# Side-chain swaps in a nanobody against holo-[acyl-carrier-protein] synthase

The starting design was a 117-residue nanobody that had no reliably modelled position on its target, a bacterial holo-[acyl-carrier-protein] synthase. All structures and binding effects described here were predicted by computation, and none was measured.

Target sequence: MYIVGHSLKIVETRRIAKLMERLGARFETQRFTPTELNVIESNVKRIQYLTGRFATKEAILTVLGQGWSQGISWLDIEVQRMPTGEPSVVLYGNCQKIATKLGIRKWLISISHVSSCAAACAIALGTGSEPVTPKTSVS

Starting nanobody: EVQLVESGGGLVQPGGSLTLSCAASGFTSPIVLMAWYRQAPGKKRELVAYITEEGIIRYMDSVKGRFTISRDNAKNSVYLQMNSLRAEDTAVYYCAAILEDNPGYSWGQGTLVTVSS

In silico complex, binder last:
Amino acid sequence: MYIVGHSLKIVETRRIAKLMERLGARFETQRFTPTELNVIESNVKRIQYLTGRFATKEAILTVLGQGWSQGISWLDIEVQRMPTGEPSVVLYGNCQKIATKLGIRKWLISISHVSSCAAACAIALGTGSEPVTPKTSVS
Amino acid sequence: EVQLVESGGGLVQPGGSLTLSCAASGFTSPIVLMAWYRQAPGKKRELVAYITEEGIIRYMDSVKGRFTISRDNAKNSVYLQMNSLRAEDTAVYYCAAILEDNPGYSWGQGTLVTVSS
């Protein structure tokens, strides 16, 4: 396997909390899948949890070289928990198509947070192919 | 307190069709997302489909092309048209909603769908 790309994103929990206050549940439903929202946590832990998922989706989009406005929905990226406890991701729609075009076969996700922020690292792995030069202009 | 009431469950033969309905009442803010979940005996409750107020629709892979979710905002209702039913679709189906002022899920009581010959 080889690394196709990687990204690290840091997001303040206060930023997410303010967006939730201003936009209500619409902030959540527009950015997180029902699977991601179906958790039982206190409000503080819920904000930390969602901030980590938010950072993860930003990191993945950066690796794909894409912006949210290019027919890509936040809902096309779903952060999941493996049975062993570590985070993983499933891509849908145009995100999945772009990842396939880039030769991405696997994602490695790491999420860490404290009360004030969350950090997410995304590493995209490819297999069995000639290395593809990372492209900022790939369309 | 919001109430979600499912209906339309029952016994159907493989290859058959059912339409599930879920009516919402008693809410004080707009419903921003409605969803169908299901739980087969001995399994975890799993998402089947959802629809947002903006009209974004997603399906789990095993039902894609066979099930259709729709909503009627005027009636505050969501529907699940289930076609080409298989034994593996046997489950209790639950309606769920997220309200604008309450980010947690509100759940219905469930309706049983049995696909059996």
């Amino acid at each position: 396997m080889y690394i196709v790309g990687h990204s690290l994103k840091i997001v303040e929990t206060r930023r997410i909390a303010k967006l939730m206050e201003r936009l209500g549940a619409r902030f959540e439903t527009q950015r997180f899948t029902p699977t991601e929202l179906n958790v039982i946590e206190s409000n503080v832990k819920r904000i930390q949890y969602l901030t980590g998922r938010f950072a993860t989706k930003e990191a993945i989009l950066t690796v794909l070289g894409q912006g949210w406005s290019q027919g890509i929905s936040w809902l096309d990226i779903e952060v999941q928990r493996m049975p062993t406890g570590e985070p993983s991701v499933v891509l849908y729609g145009n995100c999945q198509k772009i990842a396939t075009k880039l030769g991405i076969r696997k994602w490695l996700i790491s999420i860490s947070h404290v009360s004030s922020c969350a950090a997410a690292c995304a590493i995209a792995l490819g297999t069995g192919s000639e290395p593809v030069t990372p492209k900022t202009s790939v369309s | 307190e919001v109430q979600l009431v499912e209906s339309g469950g029952g016994l159907v033969q493989p290859g058959g069709s059912l339409t599930l309905s879920c009516a919402a009442s008693g809410f004080t803010s707009p419903i921003v997302l409605m969803a169908w979940y299901r739980q087969a005996p001995g399994k975890k409750r799993e998402l089947v489909a959802y629809i947002t107020e903006e009209g974004i629709i997603r399906y789990m892979d095993s039902v894609k092309g066979r099930f259709t979710i729709s909503r009627d905002n005027a009636k505050n209702s969501v529907y699940l048209q289930m076609n080409s039913l298989r034994a593996e679709d046997t489950a209790v189906y639950y309606c769920a909603a997220i309200l604008e002022d309450n980010p947690g899920y509100s759940w219905g009581q469930g309706t049983l769908v049995t696909v059996s010959s």

Residues are numbered sequentially along each chain, not by an antibody scheme, and belong to the nanobody unless marked as the target's. Each mutant was made from, and compared with, the current lead, meaning the best design up to that point.

## Y105P

Y105P, in CDR3, ranked worse than the starting design. Proline removes an aromatic ring and restricts the backbone, but neither design could be placed reliably, so no contact explained the result.

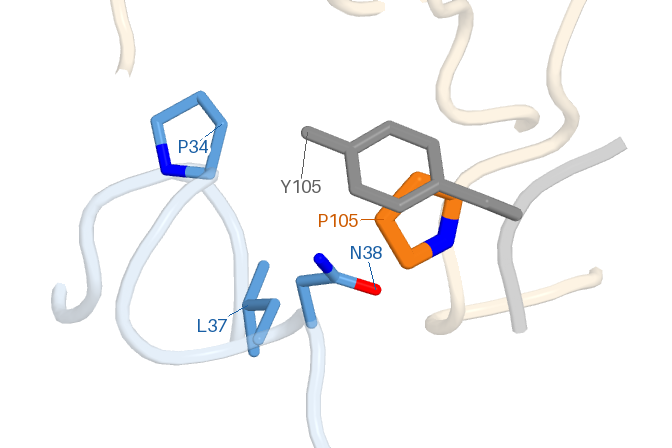
Y105P is shown near target P34, L37 and N38, with the old side chain gray, the new one orange and target residues blue. In every panel, a dashed line is a polar contact in that particular model; the discussion ignores those that don't recur across predictions.

## V32S/L99V/P103N

The mutant V32S/L99V/P103N, with one swap in CDR1 and two in CDR3, also ranked worse. Its placement remained uncertain, and the three effects could not be separated. The starting design stayed the current lead.

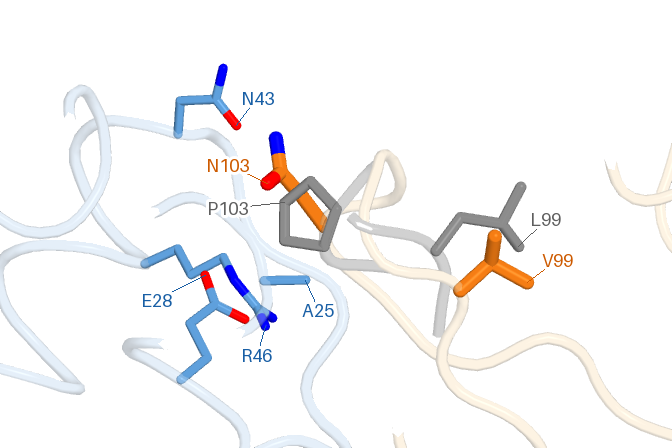
P103N and L99V are shown with target A25, E28, N43 and R46.

## V32L

With V32L in CDR1, the nanobody was predicted to bind far more tightly, and this mutant became the current lead. It took up a defined pose, with L32 resting against target A25, R26 and T29. Leucine extends one carbon farther than valine, which probably let it reach this helical patch and bury nonpolar surface there.

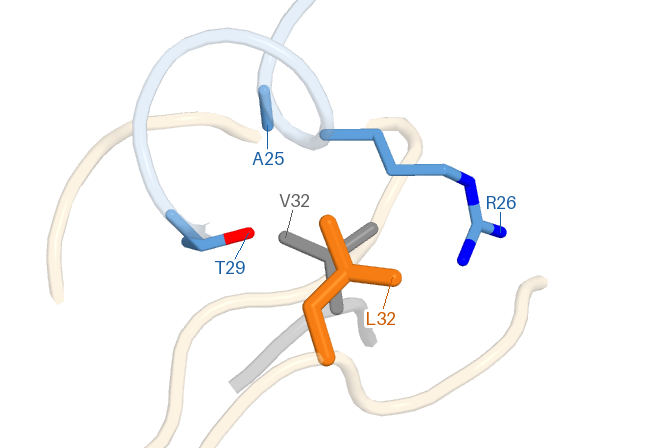
V32L is shown beside target A25, R26 and T29.

## Y50K/I98L/Y105A

Y50K/I98L/Y105A ranked far worse. In the current lead, Y50 of CDR2 lay against target P34, while in CDR3, I98 touched target T29 and Y105 covered target P34 and N38. The mutant had no dependable pose. Aromatic rings pack well against proline, so losing two was a plausible cause, although no swap could be blamed individually.

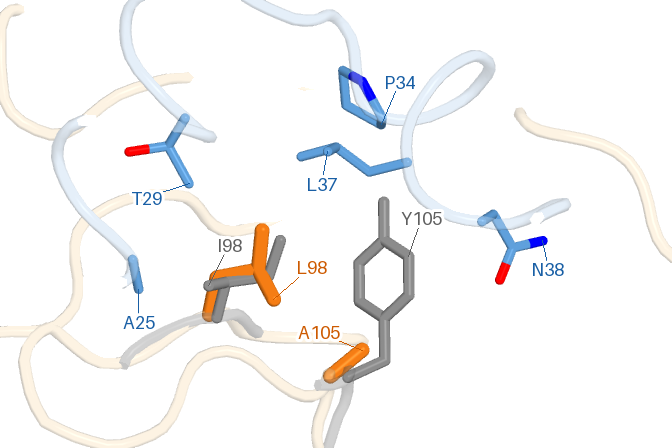
Y105A and I98L are laid onto the earlier pose, with target A25, T29, P34, L37 and N38.

## I56N

The CDR2 swap I56N was predicted to make the nanobody bind more weakly. Isoleucine had packed against target L75, whereas asparagine only grazed it. A polar amide was probably a poorer partner for that nonpolar side chain.

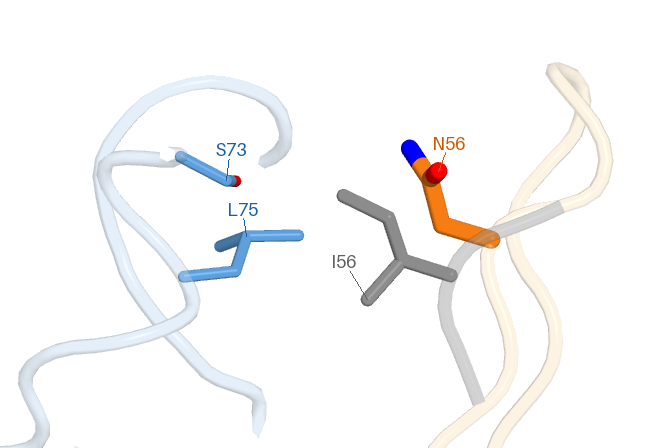
I56N is shown with target S73 and L75.

## R58I

R58I, also in CDR2, ranked far worse. R58 had formed a salt bridge with target D76 and leaned on target Y92, and without it the nanobody could no longer be placed with confidence. Isoleucine lacks both the charge and the reach that these contacts seemed to need.

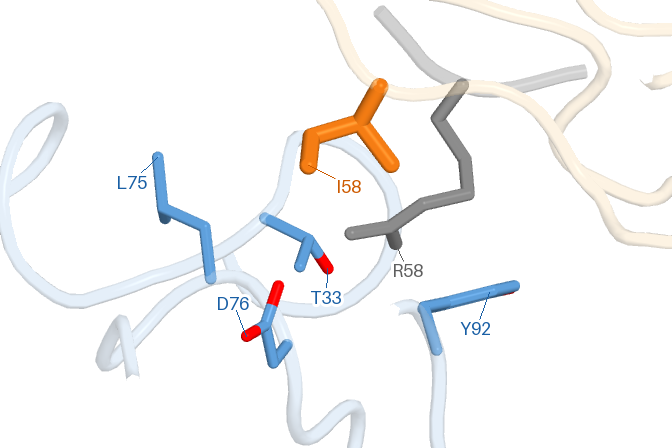
R58I is shown with target T33, L75, D76 and Y92.

## T52E/E53D/R58V

The CDR2 mutant T52E/E53D/R58V was predicted to bind far more weakly. Beforehand, T52 had brushed target L75, and E53 and R58 had made salt bridges with target R26 and D76, respectively. Afterwards, no reliable pose remained. Given R58I, losing the arginine may have been enough, so the effects of the other two swaps stayed unknown.

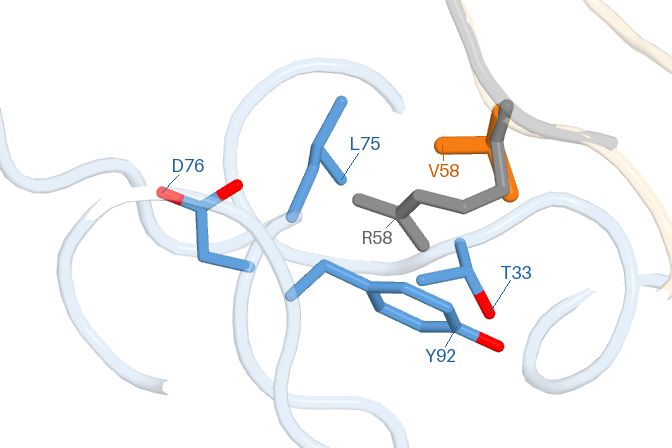
R58V is laid onto the earlier pose, near target T33, L75, D76 and Y92.

## G104Y

G104Y, in CDR3, ranked better and joined V32L in the current lead. Glycine had made no lasting contact, but tyrosine hydrogen-bonded to the backbone of target E41 and lay against target R46. Its ring offers a flat face to arginine while its hydroxyl reaches a polar partner.

Elsewhere, L33 gained packing with target T29, Y37 met target N38, and the P103 backbone hydrogen-bonded to target R46. The added side chain may therefore have helped seat the wider interface.

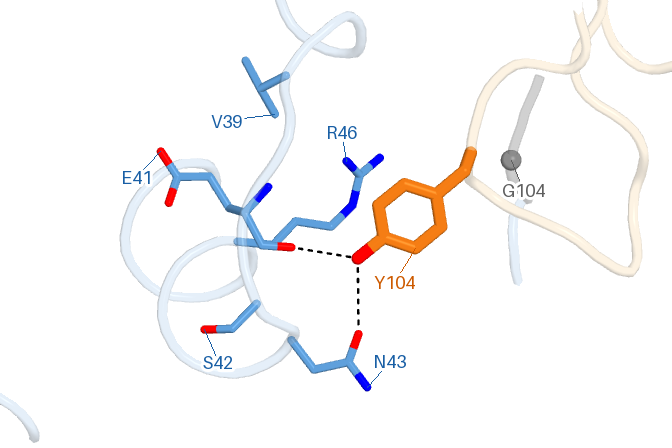
G104Y is shown with target V39, E41, S42, N43 and R46.

## Y104S

Y104S ranked worse than the new current lead. Serine kept neither the hydrogen bond to target E41 nor the packing against target R46, suggesting that a hydroxyl on so short a side chain was not enough. L33 also left target T29, and Y37 and R58 lost hydrogen bonds to the backbones of target P34 and L75, respectively.

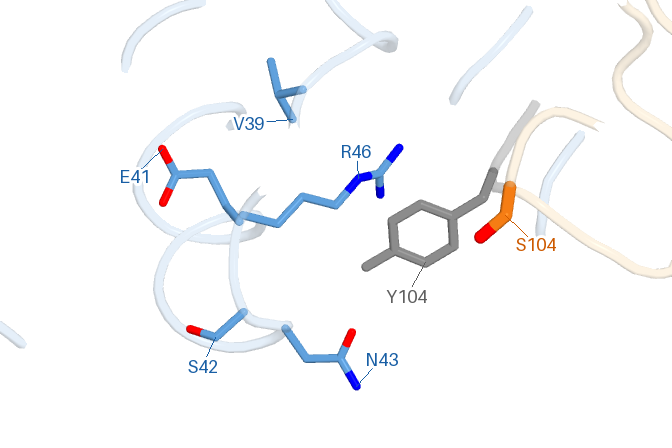
Y104S is shown near target E41, N43 and R46.

## N102I

With N102I in CDR3, the nanobody was predicted to bind far more weakly. Both side chains only skimmed target A25, so local contacts did not explain the drop. Farther away, L33 lost target T29, and Y37 lost both its hydrogen bond to the target P34 backbone and its packing with target N38. Asparagine tolerates turn conformations that branched isoleucine disfavors, so a change in loop shape was one possibility.

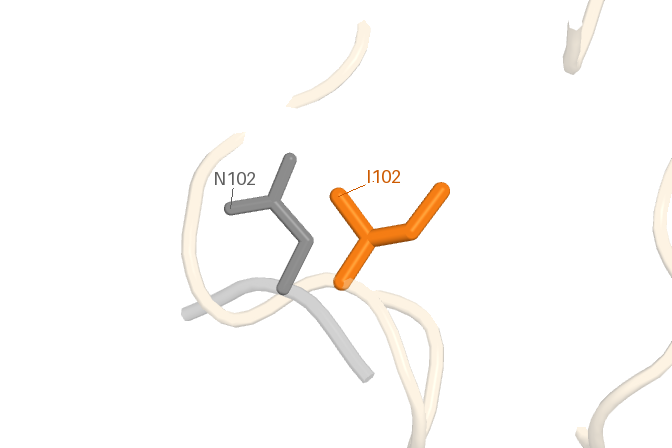
N102I is shown with no target residue near enough to be drawn.

## Y104D

The mutant Y104D ranked worse. Aspartate might have been expected to pair with target R46, yet it made no steady contact to replace those of tyrosine with target E41 and R46. The L33 contact with target T29 disappeared too, as did the hydrogen bonds linking R58 to target L75 and P103 to target R46. Like glycine and serine, aspartate probably lacked the necessary reach and surface.

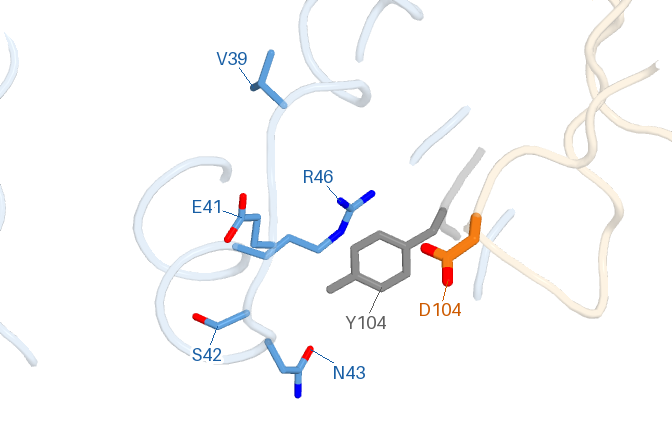
Y104D is shown near target E41, N43 and R46.

## L32S

L32S, in CDR1, ranked far worse. Leucine had spanned target A25, R26 and T29, and with serine the pose became uncertain. Together with V32L, this suggested that the patch favored a larger nonpolar side chain.

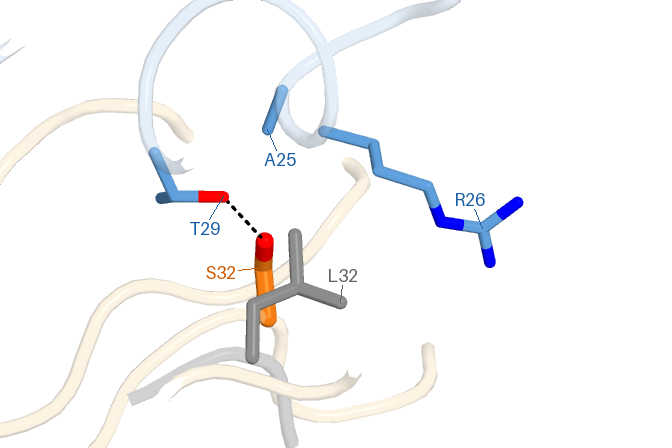
L32S is shown beside target A25, R26 and T29.

## R58K

The R58K mutant was predicted to bind more weakly. Lysine preserved the salt bridge with target D76 and the hydrogen bond to the target L75 backbone. However, it did not pack against target Y92, and I56 lost its contact with target L75. Charge apparently did only part of the job, with arginine's broad, flat tip supplying additional packing.

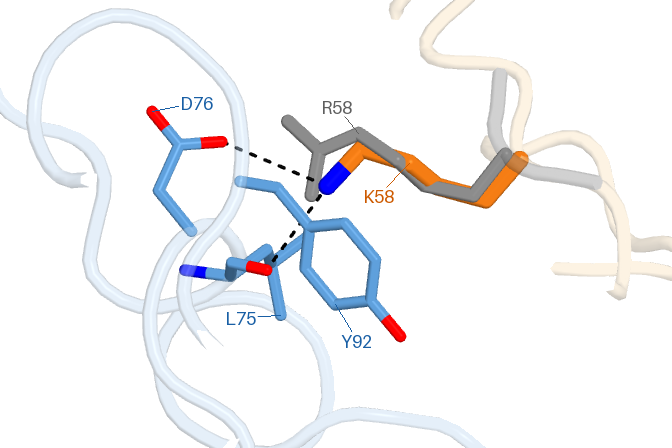
R58K is shown with target L75, D76 and Y92.

## R58Y

R58Y ranked far worse. Tyrosine kept the packing against target Y92 but gave up both polar links, to target L75 and D76, the reverse of lysine's trade. The larger penalty here, as with R58I, suggested that arginine's charge and hydrogen bonding mattered more than its packing.

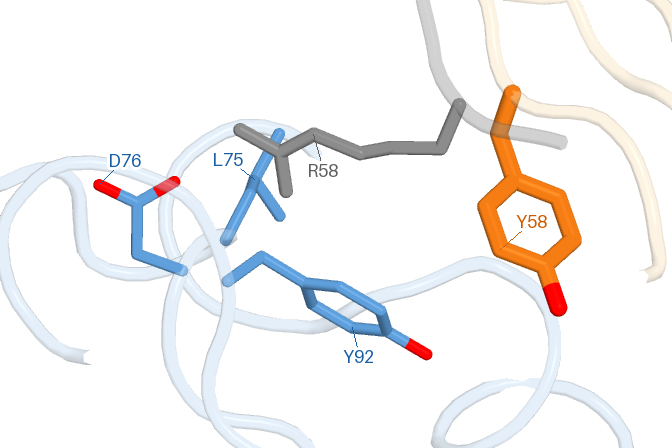
R58Y is shown with target L75, D76 and Y92.

## Y50F/I57T/Y105F

Y50F/I57T/Y105F was predicted to bind more tightly, and all three swaps entered the current lead. In CDR2, F50 still lay against target P34, and position 57 made no steady contact before or after. In CDR3, F105 kept the packing with target P34 and N38 but lost tyrosine's hydrogen bond to the target P34 backbone.

E100 gained a backbone-to-backbone hydrogen bond with target A25, while L33 and Y37 lost their packing with target T29 and N38, respectively. The two hydroxyls appeared dispensable in this combination, but the gain could not be assigned to any one swap.

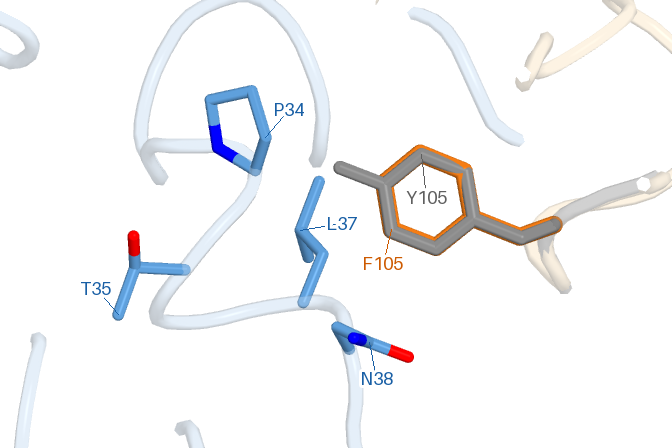
Y105F is shown with target P34, T35, L37 and N38.

## L32S after Y50F/I57T/Y105F

Repeated in this background, L32S ranked worse and was not kept. Serine hydrogen-bonded to and packed against target T29, which L33 also touched again, but leucine's contacts with target A25 and R26 were gone. The penalty was milder than before and the pose survived, perhaps because the rest of the interface now held it better.

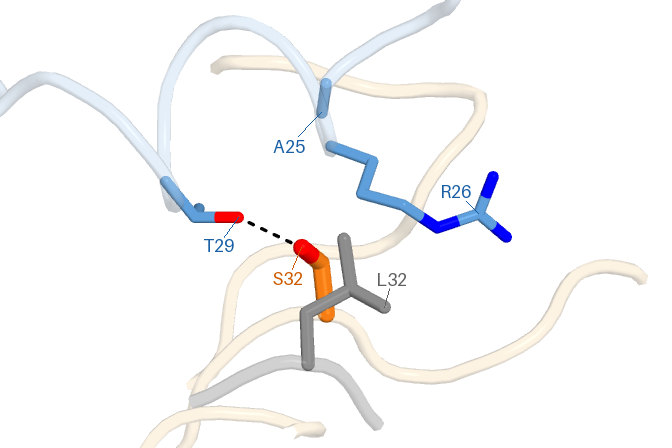
L32S is shown with target A25, R26 and T29.

## The final design: V32L/Y50F/I57T/G104Y/Y105F

The best design overall carried V32L/Y50F/I57T/G104Y/Y105F. It ranked far better than the start and had a confidently predicted interface.

Final nanobody: EVQLVESGGGLVQPGGSLTLSCAASGFTSPILLMAWYRQAPGKKRELVAFITEEGITRYMDSVKGRFTISRDNAKNSVYLQMNSLRAEDTAVYYCAAILEDNPYFSWGQGTLVTVSS

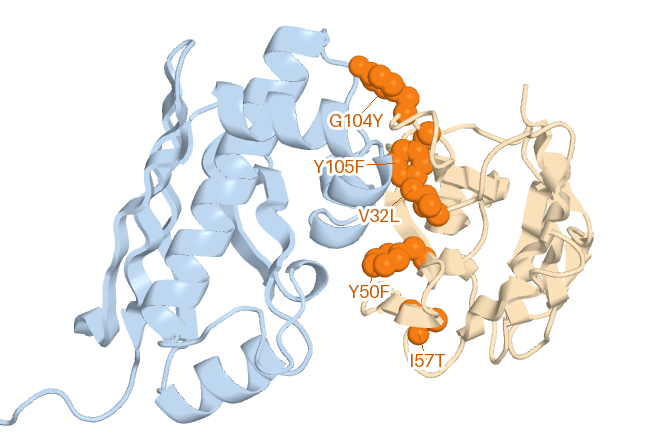
The whole final complex is shown with the target pale blue, the nanobody pale orange and side chains that differ from the start as orange spheres.

## What this target wants from a binder

The predictions favored nonpolar cover for the target's helices: L32 against target A25, R26 and T29, and I98 against target T29 and L37. L33, framework L47 and the rings of F50 and F105 surrounded target P34. Position 104 did best with a large aromatic side chain, and in the final model Y104 still lay against target R46, although its hydrogen bond went to target N43.

Complementary charges completed the modelled interface. Arginine was favored at 58, where it engaged target L75, D76 and Y92 at once. E53 and E100 both formed salt bridges with target R26, though neither was tested alone.

The predictions argued against uncharged residues at 58, shorter side chains at 32 or 104, and asparagine in place of I56, and less certainly against removing the rings at 50 and 105. They also favored keeping N102 over isoleucine, even though it hardly touched the target.